Client: The target is the MutS-like N-terminal domain of a Bacteroides protein. What chemical problem does the site pose?

Consultant: It mixes exposed strand backbone, greasy helix surfaces and charges of both signs, so a binder must combine hydrogen bonding with nonpolar packing. All structures and outcomes here are computed, with none measured in a laboratory.

Client: These are the sequences, numbered sequentially rather than by an antibody scheme.

Target: MIELFDNLKNIYPDKIILLRIDNYYELYREDAKRASGVLHINALTRIVNDEDISVIRFHMQDLSRNLEKLVRGGLKVAIYDDKL

Starting nanobody: QVQLVETGGGLVQAGGSLRLSCAASGRTSGISFIAWFRQAPGTEREFVALILRSGSTFYADSVKGRFVISRDNDKNMAYLQMNSLKSEDTAIYYCGADLDRRGDVLIFDESEFYWGQGTQVTVSS

The predicted pose of the binder on its target:
């Protein structure tokens, strides 16, 4: 999943990446830090291959509300979700 | 190239209803979603509603329960049914579309949308 995030950031470097994981959307790294301030959701630390990675997650039911907050915060968003 | 044309705007009394239409033409097969935005004088353009190719819908909190977005993929049309209108809904309404052809990524970036010319909605008290 972190490799997919890094690949999508290469394609969409100016956009916040939301990844669908099961019933949640997740944001990683710098995207998580930026989104934390806008969404008022505390970022967690996840350790992947001895690297500390900032993570935010929220339930898919909150996508509309959180997408609106991100856009109102001036952020451009790319959502990876093959079920949308 | 995609071209978008809004129709259905006008003057309506508070509490009334209007239905806006957005007609898409050109290379419409790549449209991932159609959205409505609005802009009142002296404000930034704000999100109203969005409908994906799948039919999934998203609404701004200010219009939830009053507005209904729908689409007809065969006719490349999207519609915004606006009920229980308030003076605060007075604005120019724009439809926008994004052309993301990956099928698994939705791009929400207003600077990359195709935009219509807008239709005026005026709600009088």
């Amino acid at each position: 999943m972190i490799e997919l995030f890094d690949n999508l950031k290469n394609i969409y470097p100016d956009k916040i990446i939301l990844l669908r994981i099961d019933n949640y959307y997740e944001l990683y790294r710098e995207d998580a830090k930026r989104a934390s301030g806008v969404l008022h959701i505390n970022a967690l630390t996840r350790i992947v291959n001895d690297e500390d990675i900032s993570v935010i997650r929220f339930h898919m039911q909150d996508l509309s509300r959180n997408l609106e907050k991100l856009v109102r915060g001036g952020l451009k968003v790319a959502i990876y979700d093959d079920k949308l | 190239q995609v071209q978008l044309v809004e129709t259905g705007g006008g003057l309506v009394q508070a509490g009334g209803s209007l239905r806006l239409s957005c007609a898409a033409s050109g290379r419409t097969s790549g449209i991932s979603f159609i959205a409505w935005f609005r802009q009142a004088p002296g404000t930034e353009r704000e999100f109203v509603a969005l409908i994906l190719r799948s039919g999934s819908t998203f609404y701004a909190d200010s219009v939830k329960g009053r507005f209904v977005i729908s689409r007809d993929n065969d006719k490349n049309m999207a519609y915004l049914q606006m009920n229980s209108l308030k003076s605060e809904d007075t604005a120019i309404y724009y439809c926008g579309a994004d052309l993301d052809r990956r099928g698994d990524v939705l791009i929400f970036d207003e600077s990359e949308f195709y935009w219509g010319q807008g239709t005026q909605v005026t709600v009088s008290s």

How do they meet?

Consultant: The binder's CDR3 loop pairs backbone to backbone with target Val77, Ile79 and Asp81, while its Asp109 and Glu112 form salt bridges to target Lys15. CDR2 rests against target Leu63, Ser64 and Leu84. Each variant is compared with the parent sequence, the best design so far.

Client: Give me a call on Arg101Lys + Arg102Leu: keep, cut, or indifferent?

Consultant: Cut; predicted binding worsens. CDR3 position 101 has no steady contact either way. Leu102 packs against target Ile11 and Tyr12, which arginine only grazes, but binder Val105 loses target Tyr80. Added greasy contact evidently guarantees nothing.

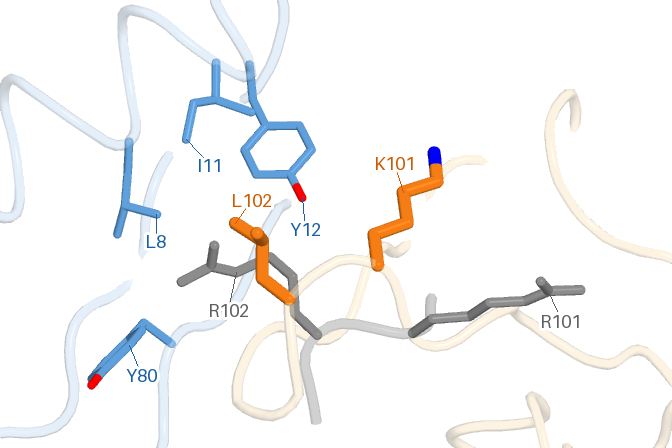
Arg102Leu and Arg101Lys near target Ile11, Tyr12 and Tyr80, with old side chains gray, new ones orange and target residues blue. The close-ups each come from a single predicted structure, whose polar contacts are dashed; the description keeps to bonds found in a majority of the models.

Client: What happens to binding in the Val105Ile + Phe108Leu variant?

Consultant: It likely goes down. In CDR3, Ile105 adds target Leu8 to its contacts, but Leu108 keeps target Leu67 while losing Val71. The smaller side chain may underfill that helix surface.

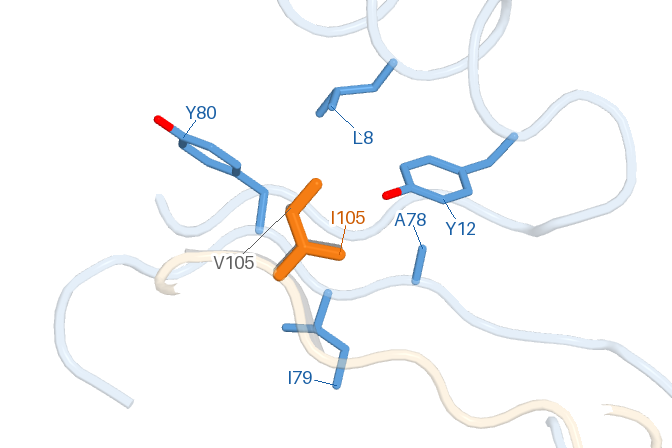
Val105Ile beside target Leu8, Tyr12 and Tyr80.

Client: Is binding impaired by Ile107Val?

Consultant: No, it's predicted to be preserved, and the parent sequence stands. This CDR3 residue gives up target Ala78 but still covers Tyr12 and Lys15, so the extra carbon seems dispensable.

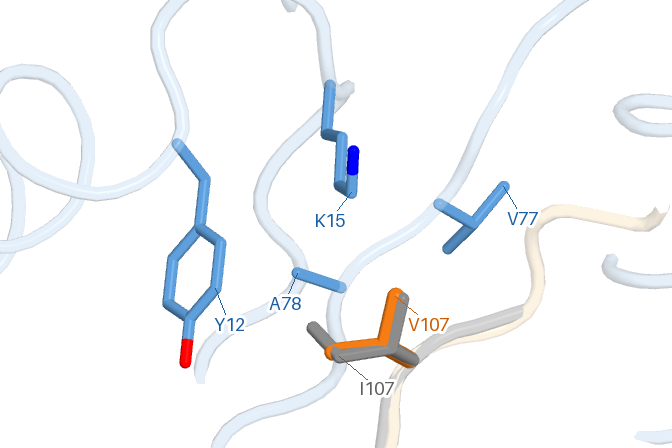
Ile107Val beside target Tyr12, Lys15 and Ala78.

Client: Does Ser54Arg + Ser56Val + Asp104Gly bind less or more avidly than the parent sequence?

Consultant: More avidly, by prediction, so all three are carried forward. In CDR2, Val56 gains nonpolar contact with target Leu84, which Arg54, like serine, only brushes. Gly104 gives up aspartate's contacts with target Tyr80, Asp81 and Asp82, but removes a negative charge beside those acids. Either change could help; the credit is unassigned.

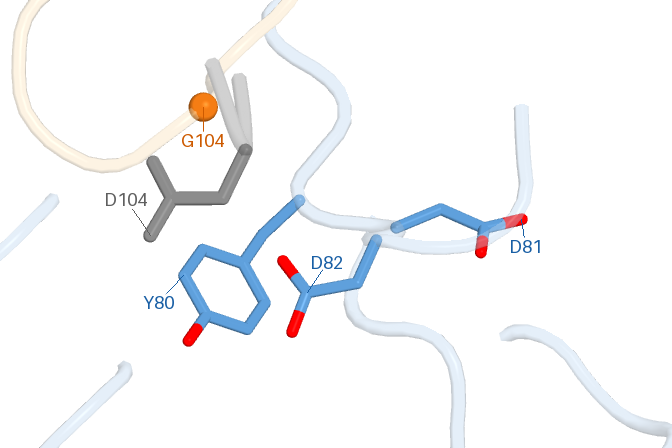
Asp104Gly beside target Tyr80, Asp81 and Asp82.

Client: Is Val105Ile alone expected to keep, gain or lose binding?

Consultant: Likely to keep it, without displacing the parent sequence. Isoleucine retains target Tyr12 and trades Ala78 for Leu8 and Tyr80. That casts suspicion on Phe108Leu in the earlier pair, though the parent sequence has since changed.

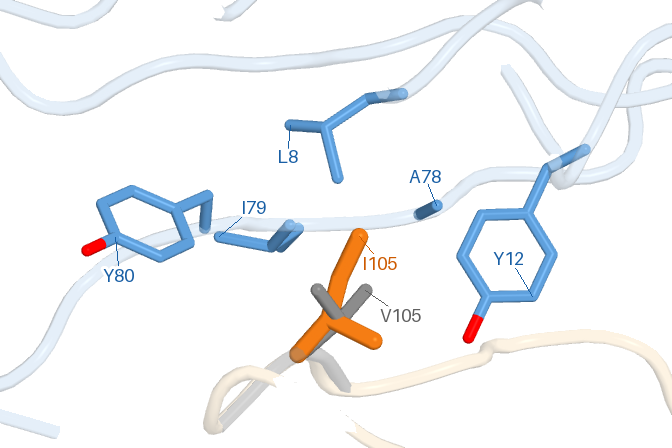
Val105Ile among target Leu8, Tyr12, Ala78 and Tyr80.

Client: After Arg54His + Arg102Thr + Gly103Tyr, does the binder attach better?

Consultant: No, it's predicted to attach less well. His54 and Thr102 lose faint contacts with target Leu84 and Tyr12 respectively, while Tyr103, like glycine, hardly reaches target Tyr80. Such small changes explain little, though losing positive charge near the target's acidic tail may matter.

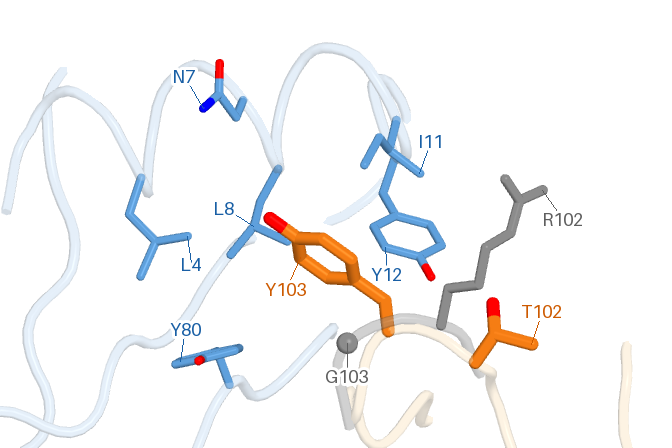
Gly103Tyr and Arg102Thr near target Ile11, Tyr12 and Tyr80.

Client: Keep or cut Phe58Tyr + Gly104Glu?

Consultant: Cut; predicted binding worsens sharply, and no reliable complex emerges. Tyrosine adds a hydroxyl where the CDR2 phenylalanine meets target Leu63, Ser64 and Leu84, and glutamate restores negative charge near target Asp81. Either could be responsible.

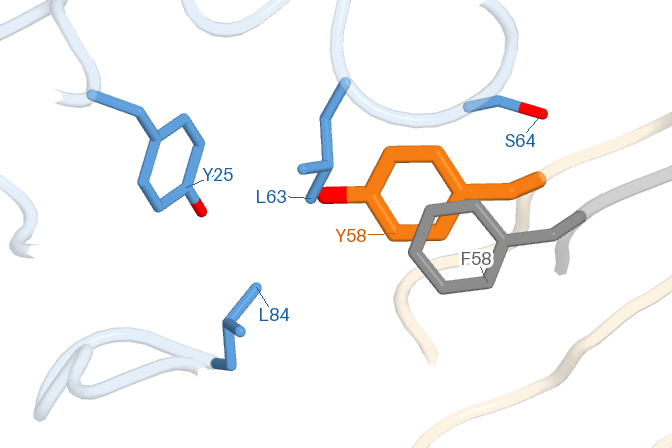
Phe58Tyr near target Leu63, Ser64 and Leu84.

Client: What does Leu52Thr do to binding?

Consultant: It likely goes up, and this becomes the parent sequence. Both residues contact target Leu84, but now binder Arg54 reaches target Lys83, Arg102 reaches Ile11, and Val105 regains Tyr80. Perhaps the changed CDR2 side chain lets both loops settle differently.

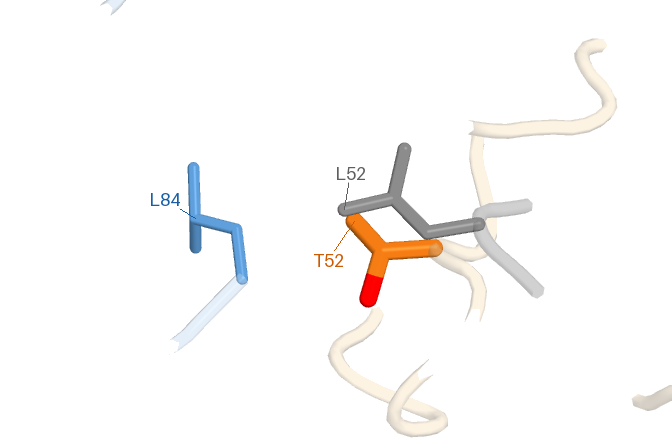
Leu52Thr beside target Leu84.

Client: Is binding impaired by Arg54Pro + Leu106Ile + Ile107Thr?

Consultant: Yes, in the prediction. Pro54 keeps target Leu84 but loses Lys83 and arginine's hydrogen bond to the Asp82 backbone. Ile106 and Thr107 retain their partners, although threonine brings a hydroxyl to a largely nonpolar spot. The swaps cannot be separated.

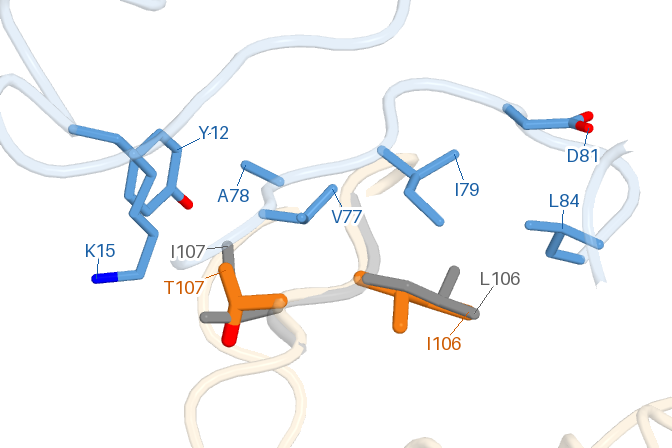
Ile107Thr and Leu106Ile near target Tyr12, Lys15, Ile79 and Leu84.

Client: Does Val56Tyr + Arg102His + Phe108Leu bind more avidly or less?

Consultant: Less avidly, as modelled. Tyr56 adds target Leu63 and His102 keeps Ile11, but Leu108 again loses Val71. The binder's Glu46 salt bridge to target Arg72 and its Tyr59 hydrogen bond to Ser64 also vanish, suggesting a looser seat on the helix.

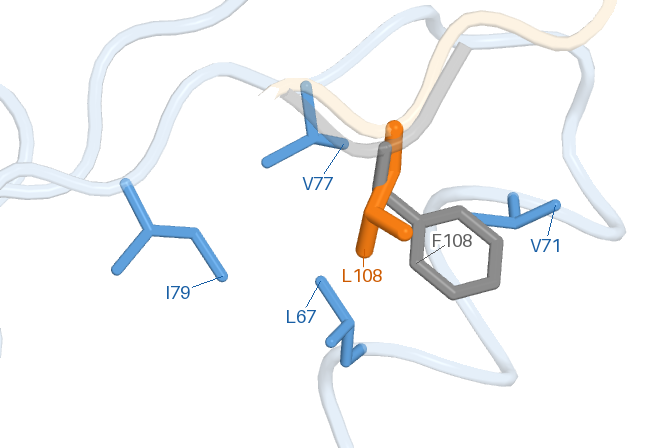
Phe108Leu beside target Leu67, Val71 and Val77.

Client: Should Phe58Leu keep, gain or lose binding?

Consultant: It's likely to keep it; the parent sequence stays. Leucine lets go of target Leu84 but holds Leu63 and Ser64, so an aromatic ring appears optional here.

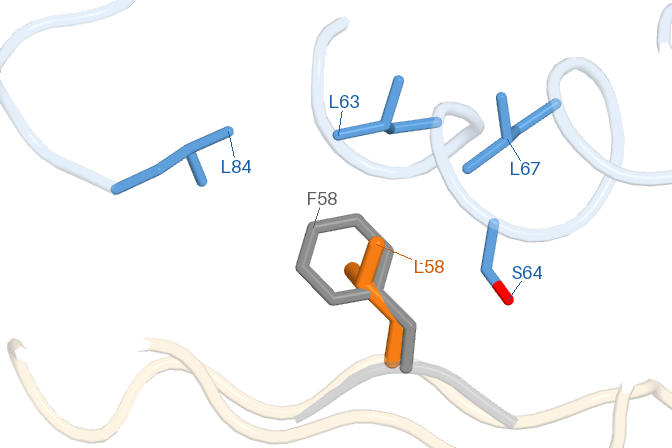
Phe58Leu near target Leu63, Ser64 and Leu84.

Client: Does the binder attach better after Phe58Leu + Ile107Val?

Consultant: Yes, it's predicted to, and both swaps are carried forward. Leu58 sheds target Leu84 and Val107 sheds Ala78, as each did singly with no clear effect. The contacts don't explain why the pair gains.

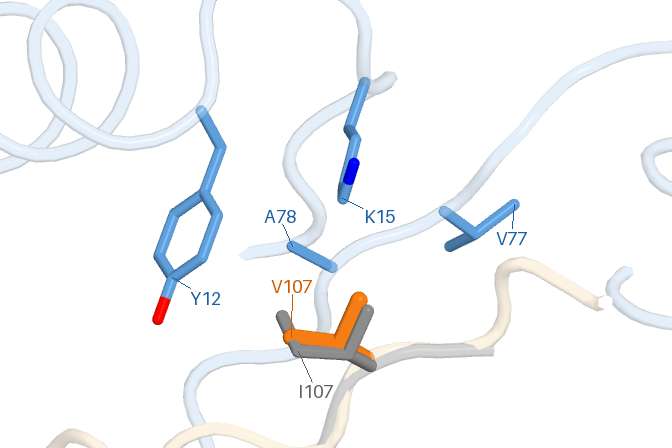
Ile107Val near target Tyr12, Lys15, Val77 and Ala78.

Client: Your call on Arg102Trp + Gly104Tyr + Phe108Lys?

Consultant: Cut; predicted binding is far worse, with no trustworthy docked arrangement. Bulky rings replace the arginine on target Ile11 and the glycine now hydrogen-bonded to Asp81, while lysine brings charge to the greasy site at target Leu67 and Val71. Any of these might unseat CDR3.

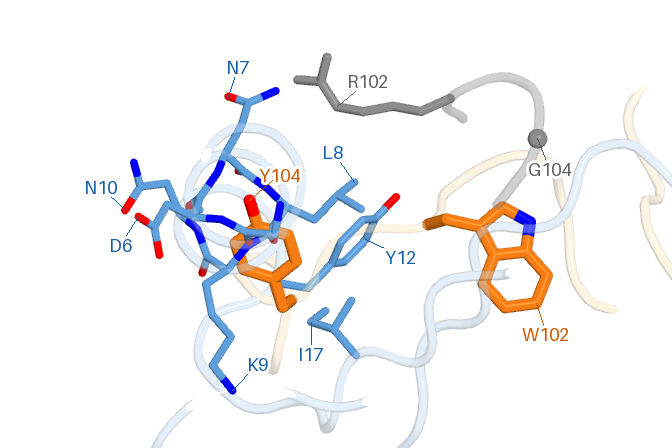
Gly104Tyr and Arg102Trp, laid onto the earlier design's pose, near target Asn7, Leu8 and Tyr12.

Client: What happens to binding with Arg101Lys alone?

Consultant: It likely stays put, as does the parent sequence. Neither residue engages the target steadily, which points to Arg102Leu as the likelier liability in their earlier pairing.

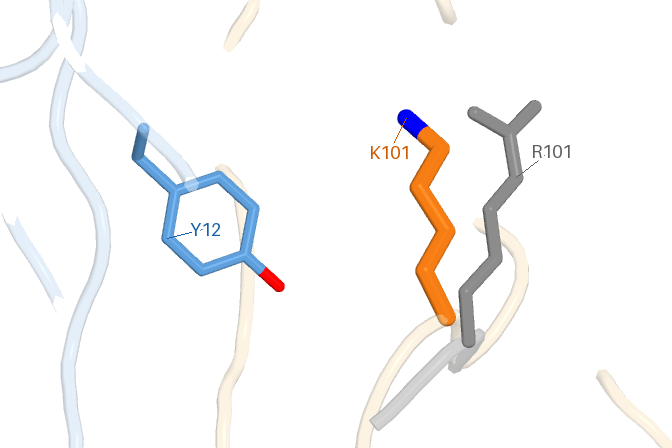
Arg101Lys with target Tyr12.

Client: Does Thr52Lys + Arg102Lys impair binding?

Consultant: No, it's expected to be preserved, and neither swap is adopted. Both lysines keep the old packing and add hydrogen bonds, Lys52 to the backbone of target Leu84 and Lys102 with Tyr12. However, binder Arg54 loses its hold on the target's tail, perhaps cancelling the gains.

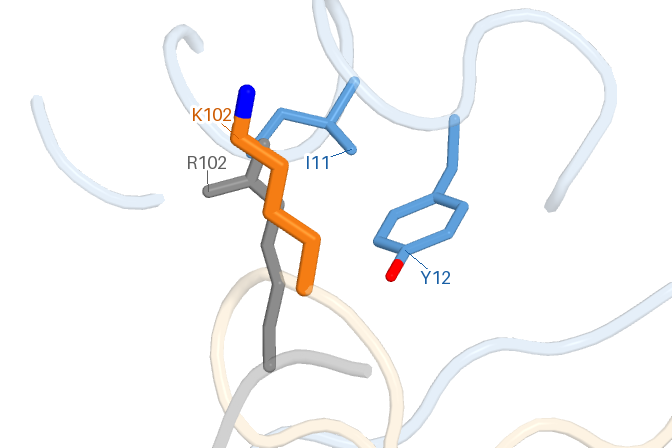
Arg102Lys beside target Ile11 and Tyr12.

Client: Does Gly30Ala + Thr57Ala + Gly103Pro bind less or more avidly?

Consultant: More avidly, by computation, making it the parent sequence. Positions 30 in CDR1 and 57 in CDR2 have no steady target contact, and 103 only skims target Tyr80 before and after. Contacts don't account for the gain, though replacing glycines may stiffen the loops in a useful shape.

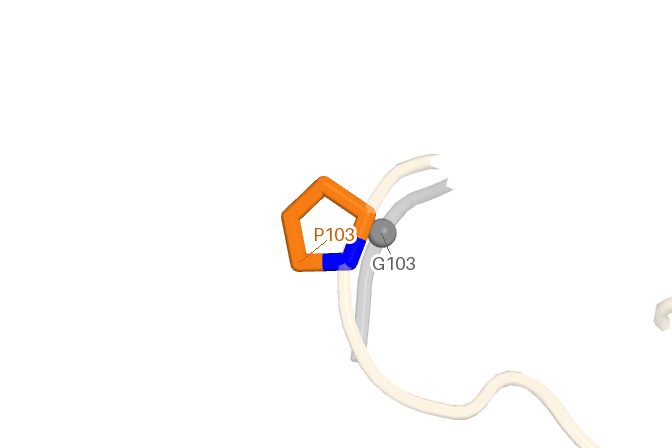
Gly103Pro, with no target residue close enough to be drawn.

Client: Is Leu106Tyr + Glu112Met expected to keep, gain or lose binding?

Consultant: Likely to lose a great deal. Tyr106 keeps its backbone bond to target Ile79 but shifts its side chain to Leu84. Uncharged Met112 forfeits the salt bridge to target Lys15, though it escapes the like charge of Asp14. Both the lost bridge and the added bulk are suspects.

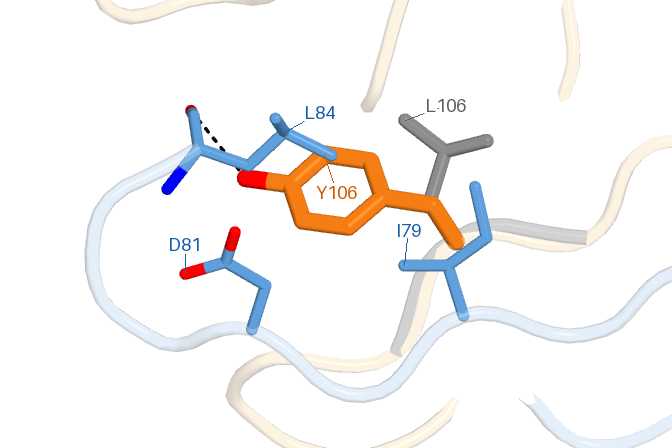
Leu106Tyr near target Ile79, Asp81 and Leu84.

Client: After Leu106Met, does the binder attach better?

Consultant: No, about as before in the prediction, so leucine stays. Methionine loses the packing against target Ile79 but keeps the backbone bond, suggesting that this packing is dispensable.

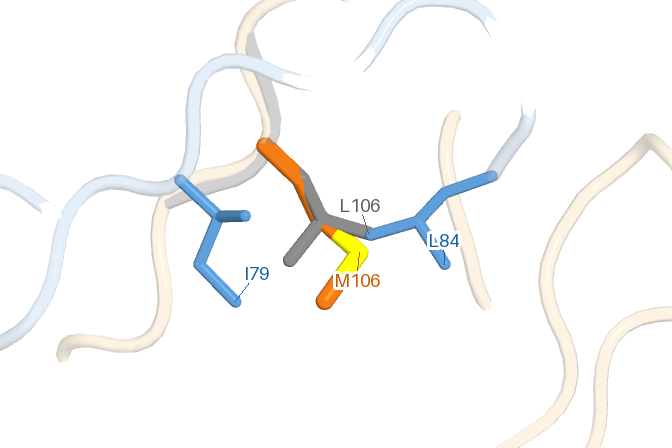
Leu106Met near target Ile79 and Leu84.

Client: Keep, cut, or indifferent on Tyr59Phe?

Consultant: Indifferent; predicted binding is flat, and tyrosine remains. This CDR2 residue bonds to target Ser64 through its backbone, so the hydroxyl is apparently unnecessary.

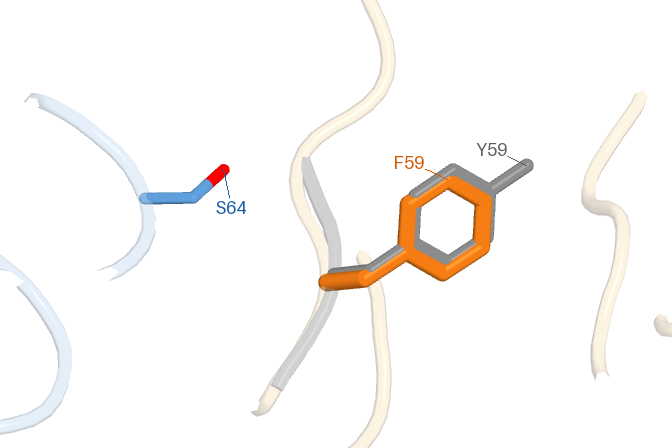
Tyr59Phe beside target Ser64.

Client: Which design is best overall?

Consultant: The one carrying Gly30Ala + Leu52Thr + Ser54Arg + Ser56Val + Thr57Ala + Phe58Leu + Gly103Pro + Asp104Gly + Ile107Val. It is predicted to bind far better than the start, with a confidently modelled interface.

Final sequence: QVQLVETGGGLVQAGGSLRLSCAASGRTSAISFIAWFRQAPGTEREFVALITRRGVALYADSVKGRFVISRDNDKNMAYLQMNSLKSEDTAIYYCGADLDRRPGVLVFDESEFYWGQGTQVTVSS

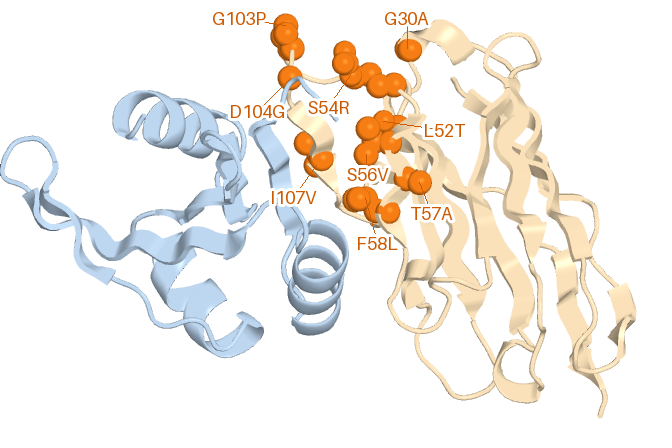
The whole final complex, target pale blue and binder pale orange, with side chains that differ from the start as orange spheres.

Client: What does this target want from a binder?

Consultant: The predictions favor a CDR3 whose backbone at 104, 106 and 108 pairs with target Asp81, Ile79 and Val77. They favor glycine at 104, medium nonpolar side chains from 105 to 107, and phenylalanine at 108 over target Leu67 and Val71. Arginine or lysine suits 102, and the best design keeps acids at 109 and 112 facing target Lys15.

In CDR2, they favor Thr52, Arg54 and Val56 around target Leu84, with Leu58 against the helix, while framework Glu46 and Asp61 pair with target Arg72 and Arg65. They disfavor shrinking or charging 108, acid or bulk at 104, uncharged residues at 102, and tyrosine at 106 with loss of the acid at 112. Those warnings all come from combined swaps, so individual blame remains an inference.